Nanobody substitutions against SepF

The target is cell division protein SepF from Candidatus Lokiarchaeota archaeon.

Target sequence: MKITAEEKQVNPPVYIRKLELQDQRDLKHISENLAKNRILFVQTRLFFEQHQHDLITLKNTMNKLKQICMRHGGSVGRIGDDILVLTPNDQIKLY

Starting nanobody, numbered sequentially along the chain: EVQLVESGGGLVQAGGSLRLSCAASGFTLSRAYTTWYRQAPGKEREWVAAIFLRGRTNYADSVKGRFTISRDNSKNTVYLQMNSLKPEDTAVYYCNVFGLSEDVDVVDYWGQGTQVTVSS

Nothing here rests on binding measurements: every structure and outcome is a computed prediction.

1. Problem: F52 in the binder's CDR2 rests against target E49 and Q52. What does F52Y do? Solution: It is predicted to be harmless but no help, so the starting sequence remains the working design. The tyrosine keeps the contact with E49 but not Q52, and its added hydroxyl appears to find no partner.

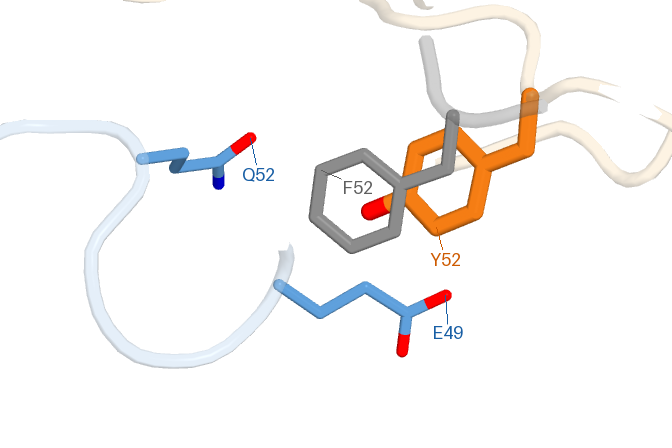
Close-up of F52Y near target E49 and Q52, with the old side chain gray, the new one orange and target residues blue. The close-ups each come from a single predicted structure, whose polar contacts are dashed; only those that persist from model to model count as bonds in the text.

2. Problem: Binder Y33 in CDR1 lies against target F48, while D103 in CDR3 grazes target K66. How does Y33F+D103E fare? Solution: The candidate is predicted to bind worse and is dropped. F33 meets target Q52 instead of F48, E103 still only grazes K66, and binder L53 loses target D82. The altered packing may be the cost, but neither substitution is isolated.

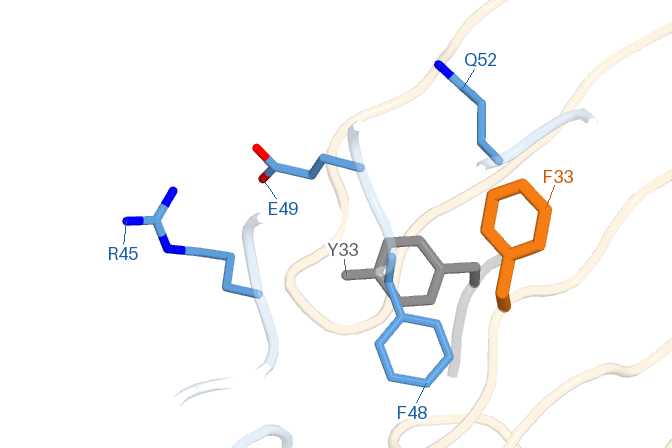
Close-up of Y33F with target R45, F48, E49 and Q52.

3. Problem: In the binder's CDR3, V104 sits against target V76, G77 and L84 and makes a backbone hydrogen bond to K66. Binder V106 touches target K59 and M62. What follows from V104Y+V106T? Solution: The pair is predicted to diminish binding greatly and is rejected. No reliable bound structure emerges. Tyrosine may be too large for its site, or threonine too polar beside M62.

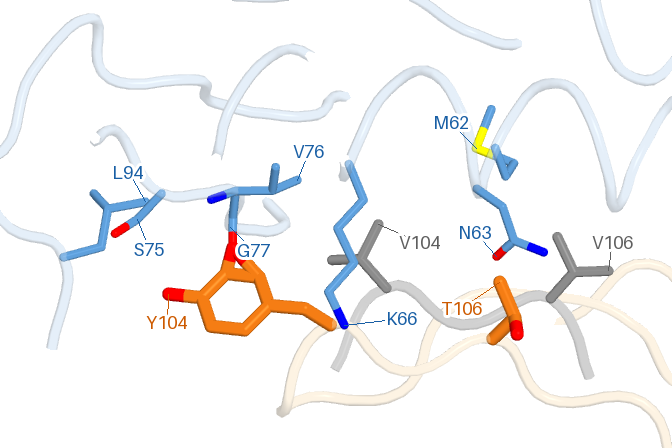
Close-up of V104Y+V106T with target M62, K66, V76 and G77.

4. Problem: Binder R56 in CDR2 forms a salt bridge with target E49 but lies near the similarly charged R45. Binder N58 brushes target Q52. What is the effect of R56E+N58W? Solution: This candidate is inferior by the score and is set aside. The model cannot place it with confidence. Glutamate could trade attraction to E49 for repulsion, though the bulky tryptophan could equally be responsible.

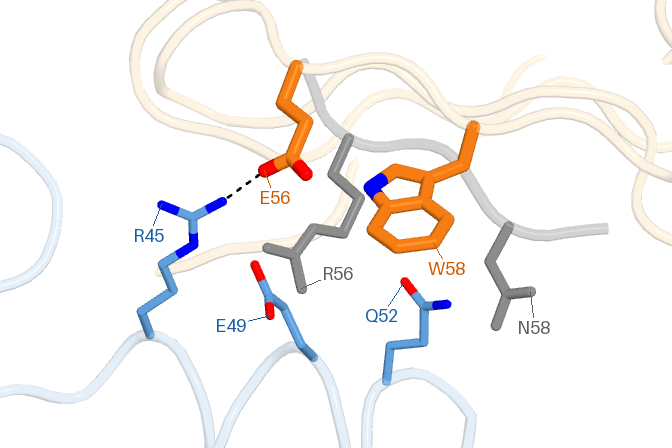
Close-up of R56E+N58W with target R45, E49 and Q52.

5. Problem: Binder L100 in CDR3 contacts target F48, M62 and R78, with a backbone hydrogen bond to R78. Its neighbor S101 touches R78 lightly. How does L100M+S101F compare? Solution: It is much less likely to bind, by the model, and is discarded. Its position on the target is uncertain. Losing leucine's branched shape or adding a ring next door might unsettle this stretch of the loop.

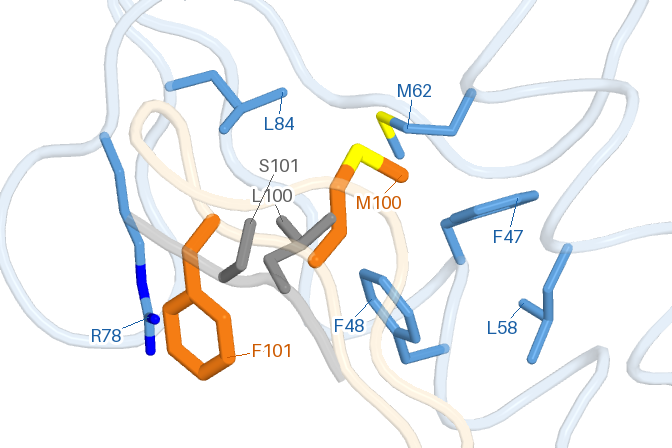
Close-up of L100M+S101F, overlaid on the earlier pose, with target F48, M62 and R78.

6. Problem: Binder Y33 contacts target F48, and binder V106 contacts target K59 and M62. What happens with Y33L+V106L? Solution: The candidate is predicted to bind worse and is not kept. Both leucines retain the old partners. Binder L33, W47 and N58 gain packing with target Q52, and binder F52 reaches F48. These added contacts do not explain the decline.

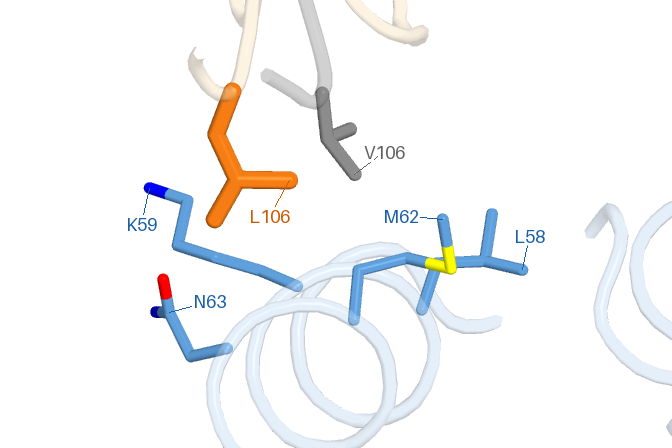
Close-up of V106L with target L58, K59, M62 and N63.

7. Problem: Binder R56 pairs with target E49 while lying close to the positive R45. What does R56K do? Solution: It is predicted to boost binding and enters the working design. K56 only skims E49, so the salt bridge goes, but so does the close approach to R45. Binder V106 also gains target F48 and L58. Relief of repulsion, or better seating of CDR3, may outweigh the lost ion pair.

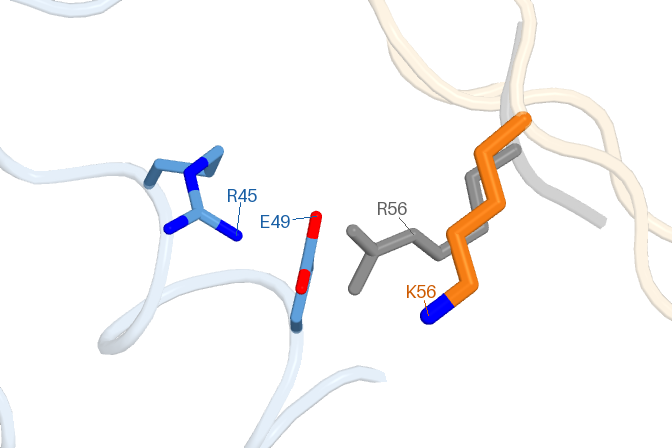
Close-up of R56K with target R45 and E49.

8. Problem: Binder F98 in CDR3 nestles against target F48, Q52 and L58. How does F98Y fare? Solution: The candidate is superior by the score and becomes the working design. Y98 preserves that packing and adds a hydrogen bond to the backbone of F48. The likely benefit is a hydroxyl that finds a partner without displacing the ring.

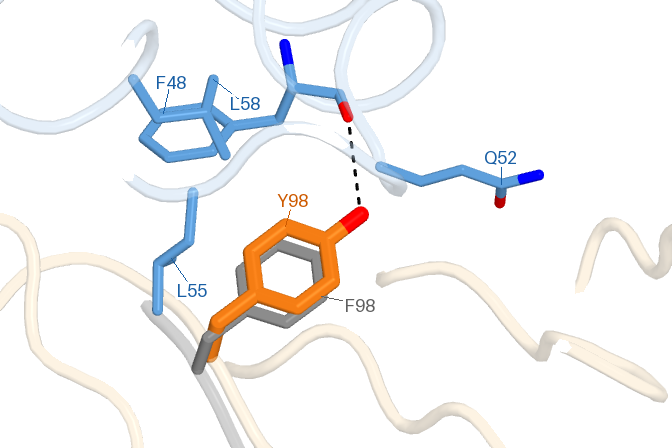
Close-up of F98Y with target F48, Q52, L55 and L58.

9. Problem: Binder S101 makes only glancing contact with target R78. What comes of S101M? Solution: It is predicted to be harmful, so serine stays. M101 engages R78 no more closely. Binder V104 gains packing with target K66, but binder D103 loses a backbone hydrogen bond to it. The longer side chain may disturb the loop for little return.

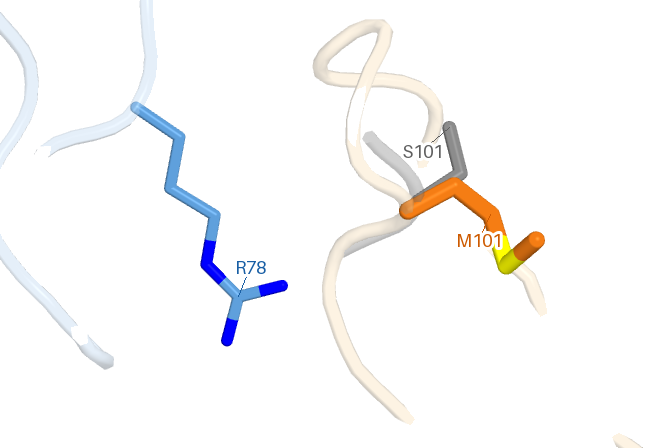
Close-up of S101M with target R78.

10. Problem: Binder V104 now sits among target M62, V76, G77 and L84, with its backbone bonded to K66. What is the effect of V104Q? Solution: The candidate is predicted to bind far worse and is rejected. The model finds no dependable placement for it. A polar amide probably pays to shed water in this largely nonpolar site without finding replacement hydrogen bonds.

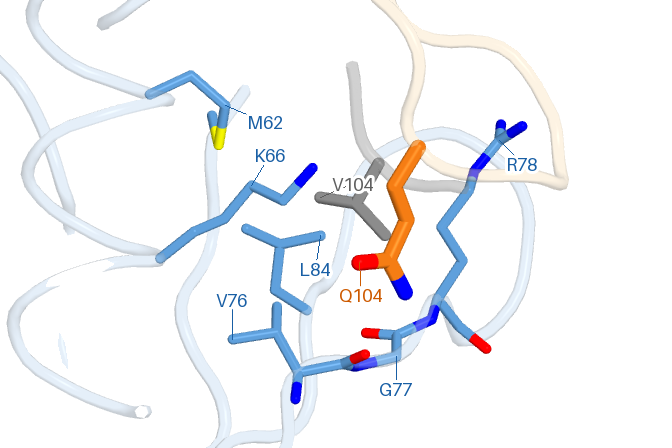
Close-up of V104Q, overlaid on the earlier pose, with target M62, K66, V76 and L84.

11. Problem: Starting again from binder V104 against target M62, V76, G77 and L84, what does V104L do? Solution: Predicted binding is about the same, and valine is retained. L104 keeps V76, G77 and the backbone bond to K66, but exchanges M62 and L84 for R78. Binder R31 gains a backbone hydrogen bond to R78, while binder D103 loses its bond to K66. The site seems to tolerate a slightly larger aliphatic group.

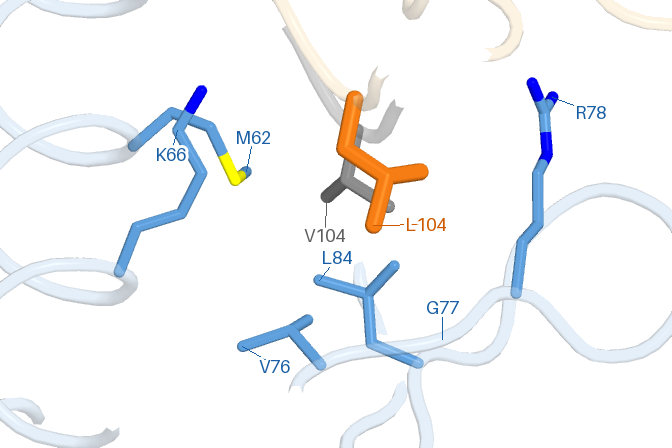
Close-up of V104L with target M62, V76, G77, R78 and L84.

12. Problem: Binder S30 in CDR1 brushes target D81, and binder V106 lies against target F48, L58, K59 and M62. How does S30K+V106D compare? Solution: By the model it is far less likely to bind, and it is dropped. No trustworthy complex is obtained. Burying aspartate among mostly hydrophobic residues is a plausible cause, even with K59 nearby, although S30K is not tested separately.

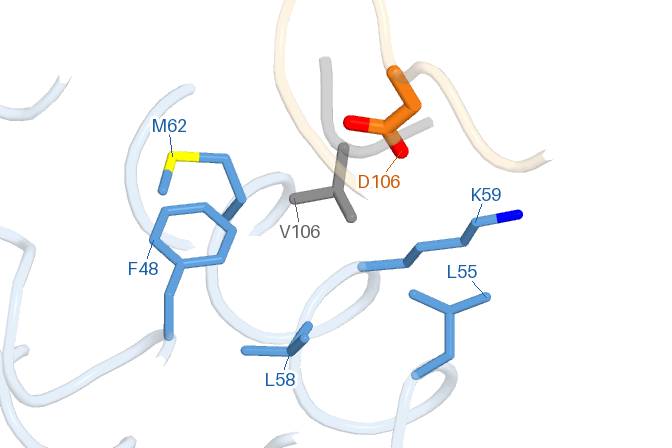
Close-up of V106D, overlaid on the earlier pose, with target F48, L58, K59 and M62.

13. Problem: Binder Y33 shares target F48 with binder Y98. What follows from Y33W? Solution: It is predicted to be very harmful and is not adopted. W33 still touches F48, but Y98 loses both its packing and its hydrogen bond there. The larger ring seems to compete with Y98 for that part of the target.

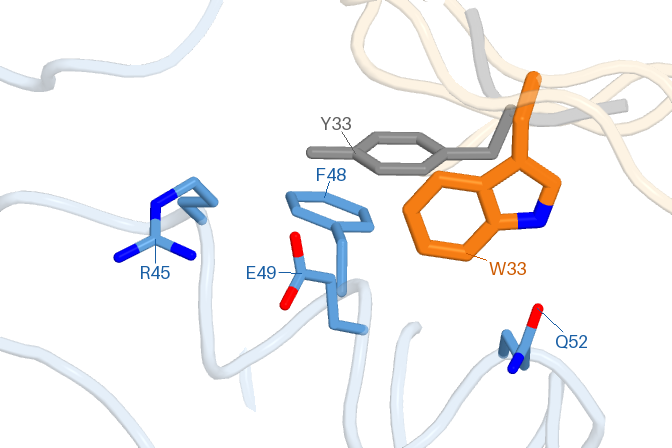
Close-up of Y33W with target R45, F48, E49 and Q52.

14. Problem: Binder D105 in CDR3 forms a salt bridge with target K66. What happens with D105Y? Solution: The candidate is roughly level by the score, so the working design is unchanged. Y105 merely skims target N63 and K66. The salt bridge appears dispensable, perhaps because water competes for both charges.

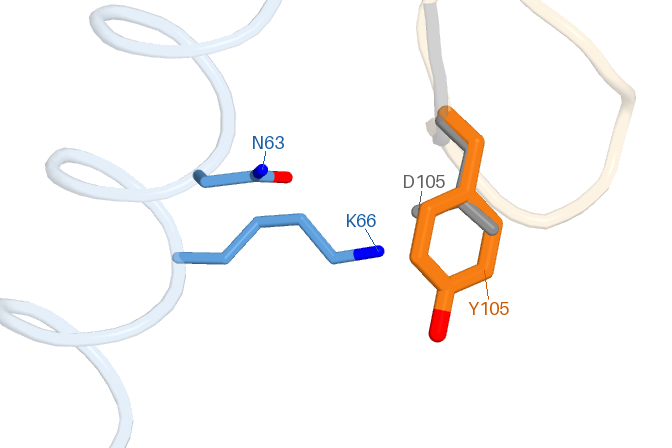
Close-up of D105Y with target N63 and K66.

15. Problem: Binder L53 in CDR2 rests on target D81 and D82. How does L53Y fare? Solution: It is predicted to diminish binding, and leucine stays. Y53 keeps both contacts and hydrogen bonds to D82, while binder E102 gains a salt bridge with target R78. However, binder Y98 loses its bond to the backbone of target F48, which may matter more than those gains.

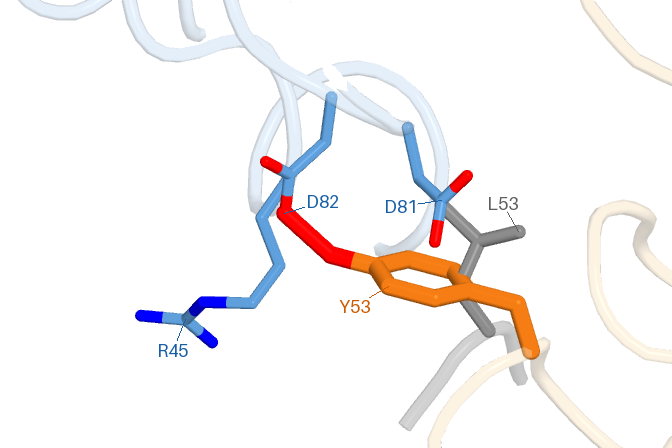
Close-up of L53Y with target R45, D81 and D82.

16. Problem: Binder Y33 touches target F48, and binder F52 touches target E49 and Q52. What does Y33N+F52Y do? Solution: The pair is predicted to bind better and joins the working design. N33 only brushes F48, while Y52 keeps both contacts and hydrogen bonds to Q52. Binder R31 and S101 gain backbone hydrogen bonds to target R78, though binder D103 loses its bond to K66. F52Y alone was neutral in an earlier background, so the smaller N33 may let Y52 settle differently, but Y33N is never tested alone.

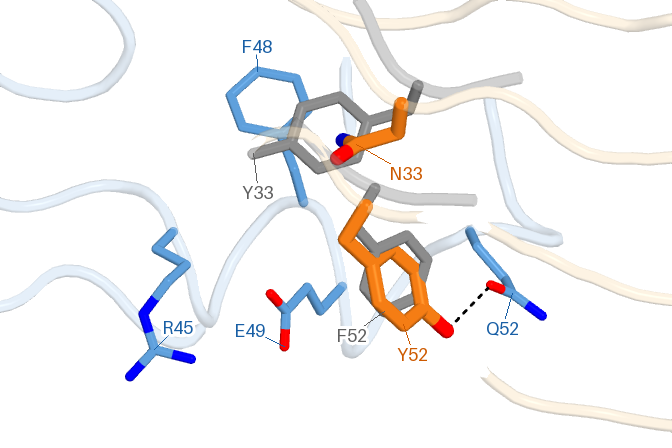
Close-up of Y33N+F52Y with target R45, F48, E49 and Q52.

17. Problem: Binder N33 has only a light touch on target F48. What comes of N33L? Solution: The candidate is greatly inferior by the score, so asparagine remains. L33 holds no lasting contact with the target, and binder W47, Y52 and L53 lose target H53, E49 and D82, respectively. Although similar in size to asparagine, nonpolar leucine may fail to support the arrangement of its neighbors.

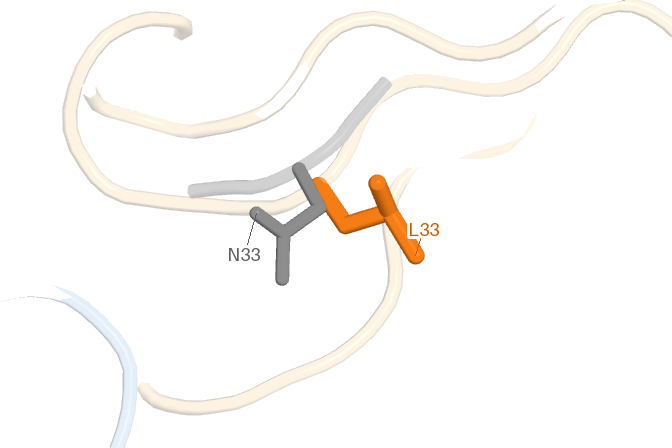
Close-up of N33L, with the previous binder overlaid on the new pose.

18. Problem: Binder R31 in CDR1 makes a backbone hydrogen bond to target R78, despite their like charges, and a salt bridge with D81. Binder Y98 contacts target F48, Q52 and L58 and bonds to the F48 backbone. How does R31K+Y98H compare? Solution: It is predicted to bind much worse and is discarded. The binder shifts, and neither new residue keeps a stable contact. Binder L100 gains packing with R78, but binder Y37 and W47 lose target H53, and Y52 loses E49. Either substitution could have removed an anchor.

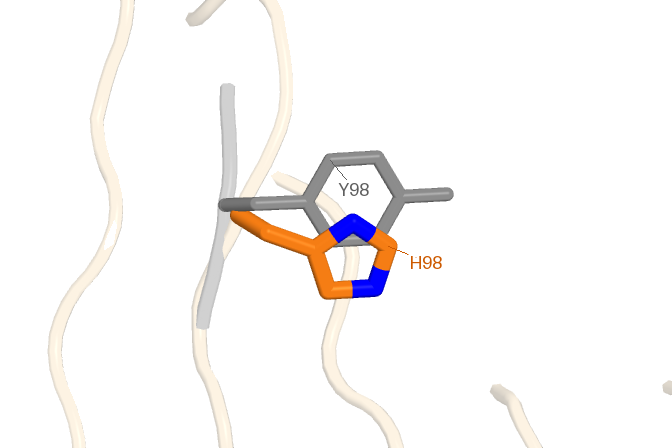
Close-up of Y98H, with the previous binder overlaid on the new pose.

The best design overall is candidate 16, which carries Y33N+F52Y+R56K+F98Y. It is predicted to bind far better than the starting nanobody, and its interface is modelled with confidence.

Final sequence: EVQLVESGGGLVQAGGSLRLSCAASGFTLSRANTTWYRQAPGKEREWVAAIYLRGKTNYADSVKGRFTISRDNSKNTVYLQMNSLKPEDTAVYYCNVYGLSEDVDVVDYWGQGTQVTVSS

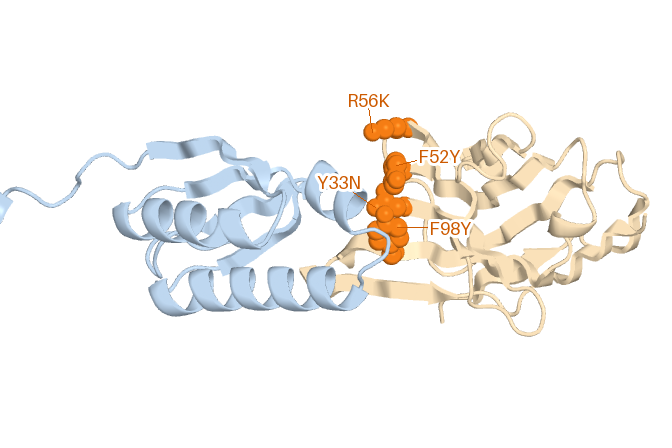
The whole final complex, with the target pale blue, the binder pale orange and side chains that differ from the start as orange spheres.

The predictions favor a binder whose CDR3 covers the hydrophobic surface formed by target F48, L58, M62, V76 and L84. Tyrosine suits binder position 98, where it both packs and reaches the F48 backbone. Position 104 takes valine or leucine, but not glutamine. L100 and V106 complete this surface, and every candidate changing them scores lower, though each also carries another substitution. A small serine at 101 is preferred to methionine.

Around that core, the favored binder combines N33 with Y52, which hydrogen bonds to target Q52, and has lysine rather than arginine at 56, near target R45. It keeps L53 against target D81 and D82, backbone bonds to target R78 and K66, and framework Y37 and W47 against target H53. Binder R31 and R54 pair with target D81 and D82, respectively, though their separate worth is untested.

The predictions argue against polar or charged groups in the hydrophobic core, tryptophan or leucine at binder position 33, and new contacts that cost Y98 its hydrogen bond. Salt bridges deserve no automatic priority: those from binder positions 56 and 105 can be given up with no predicted loss of binding.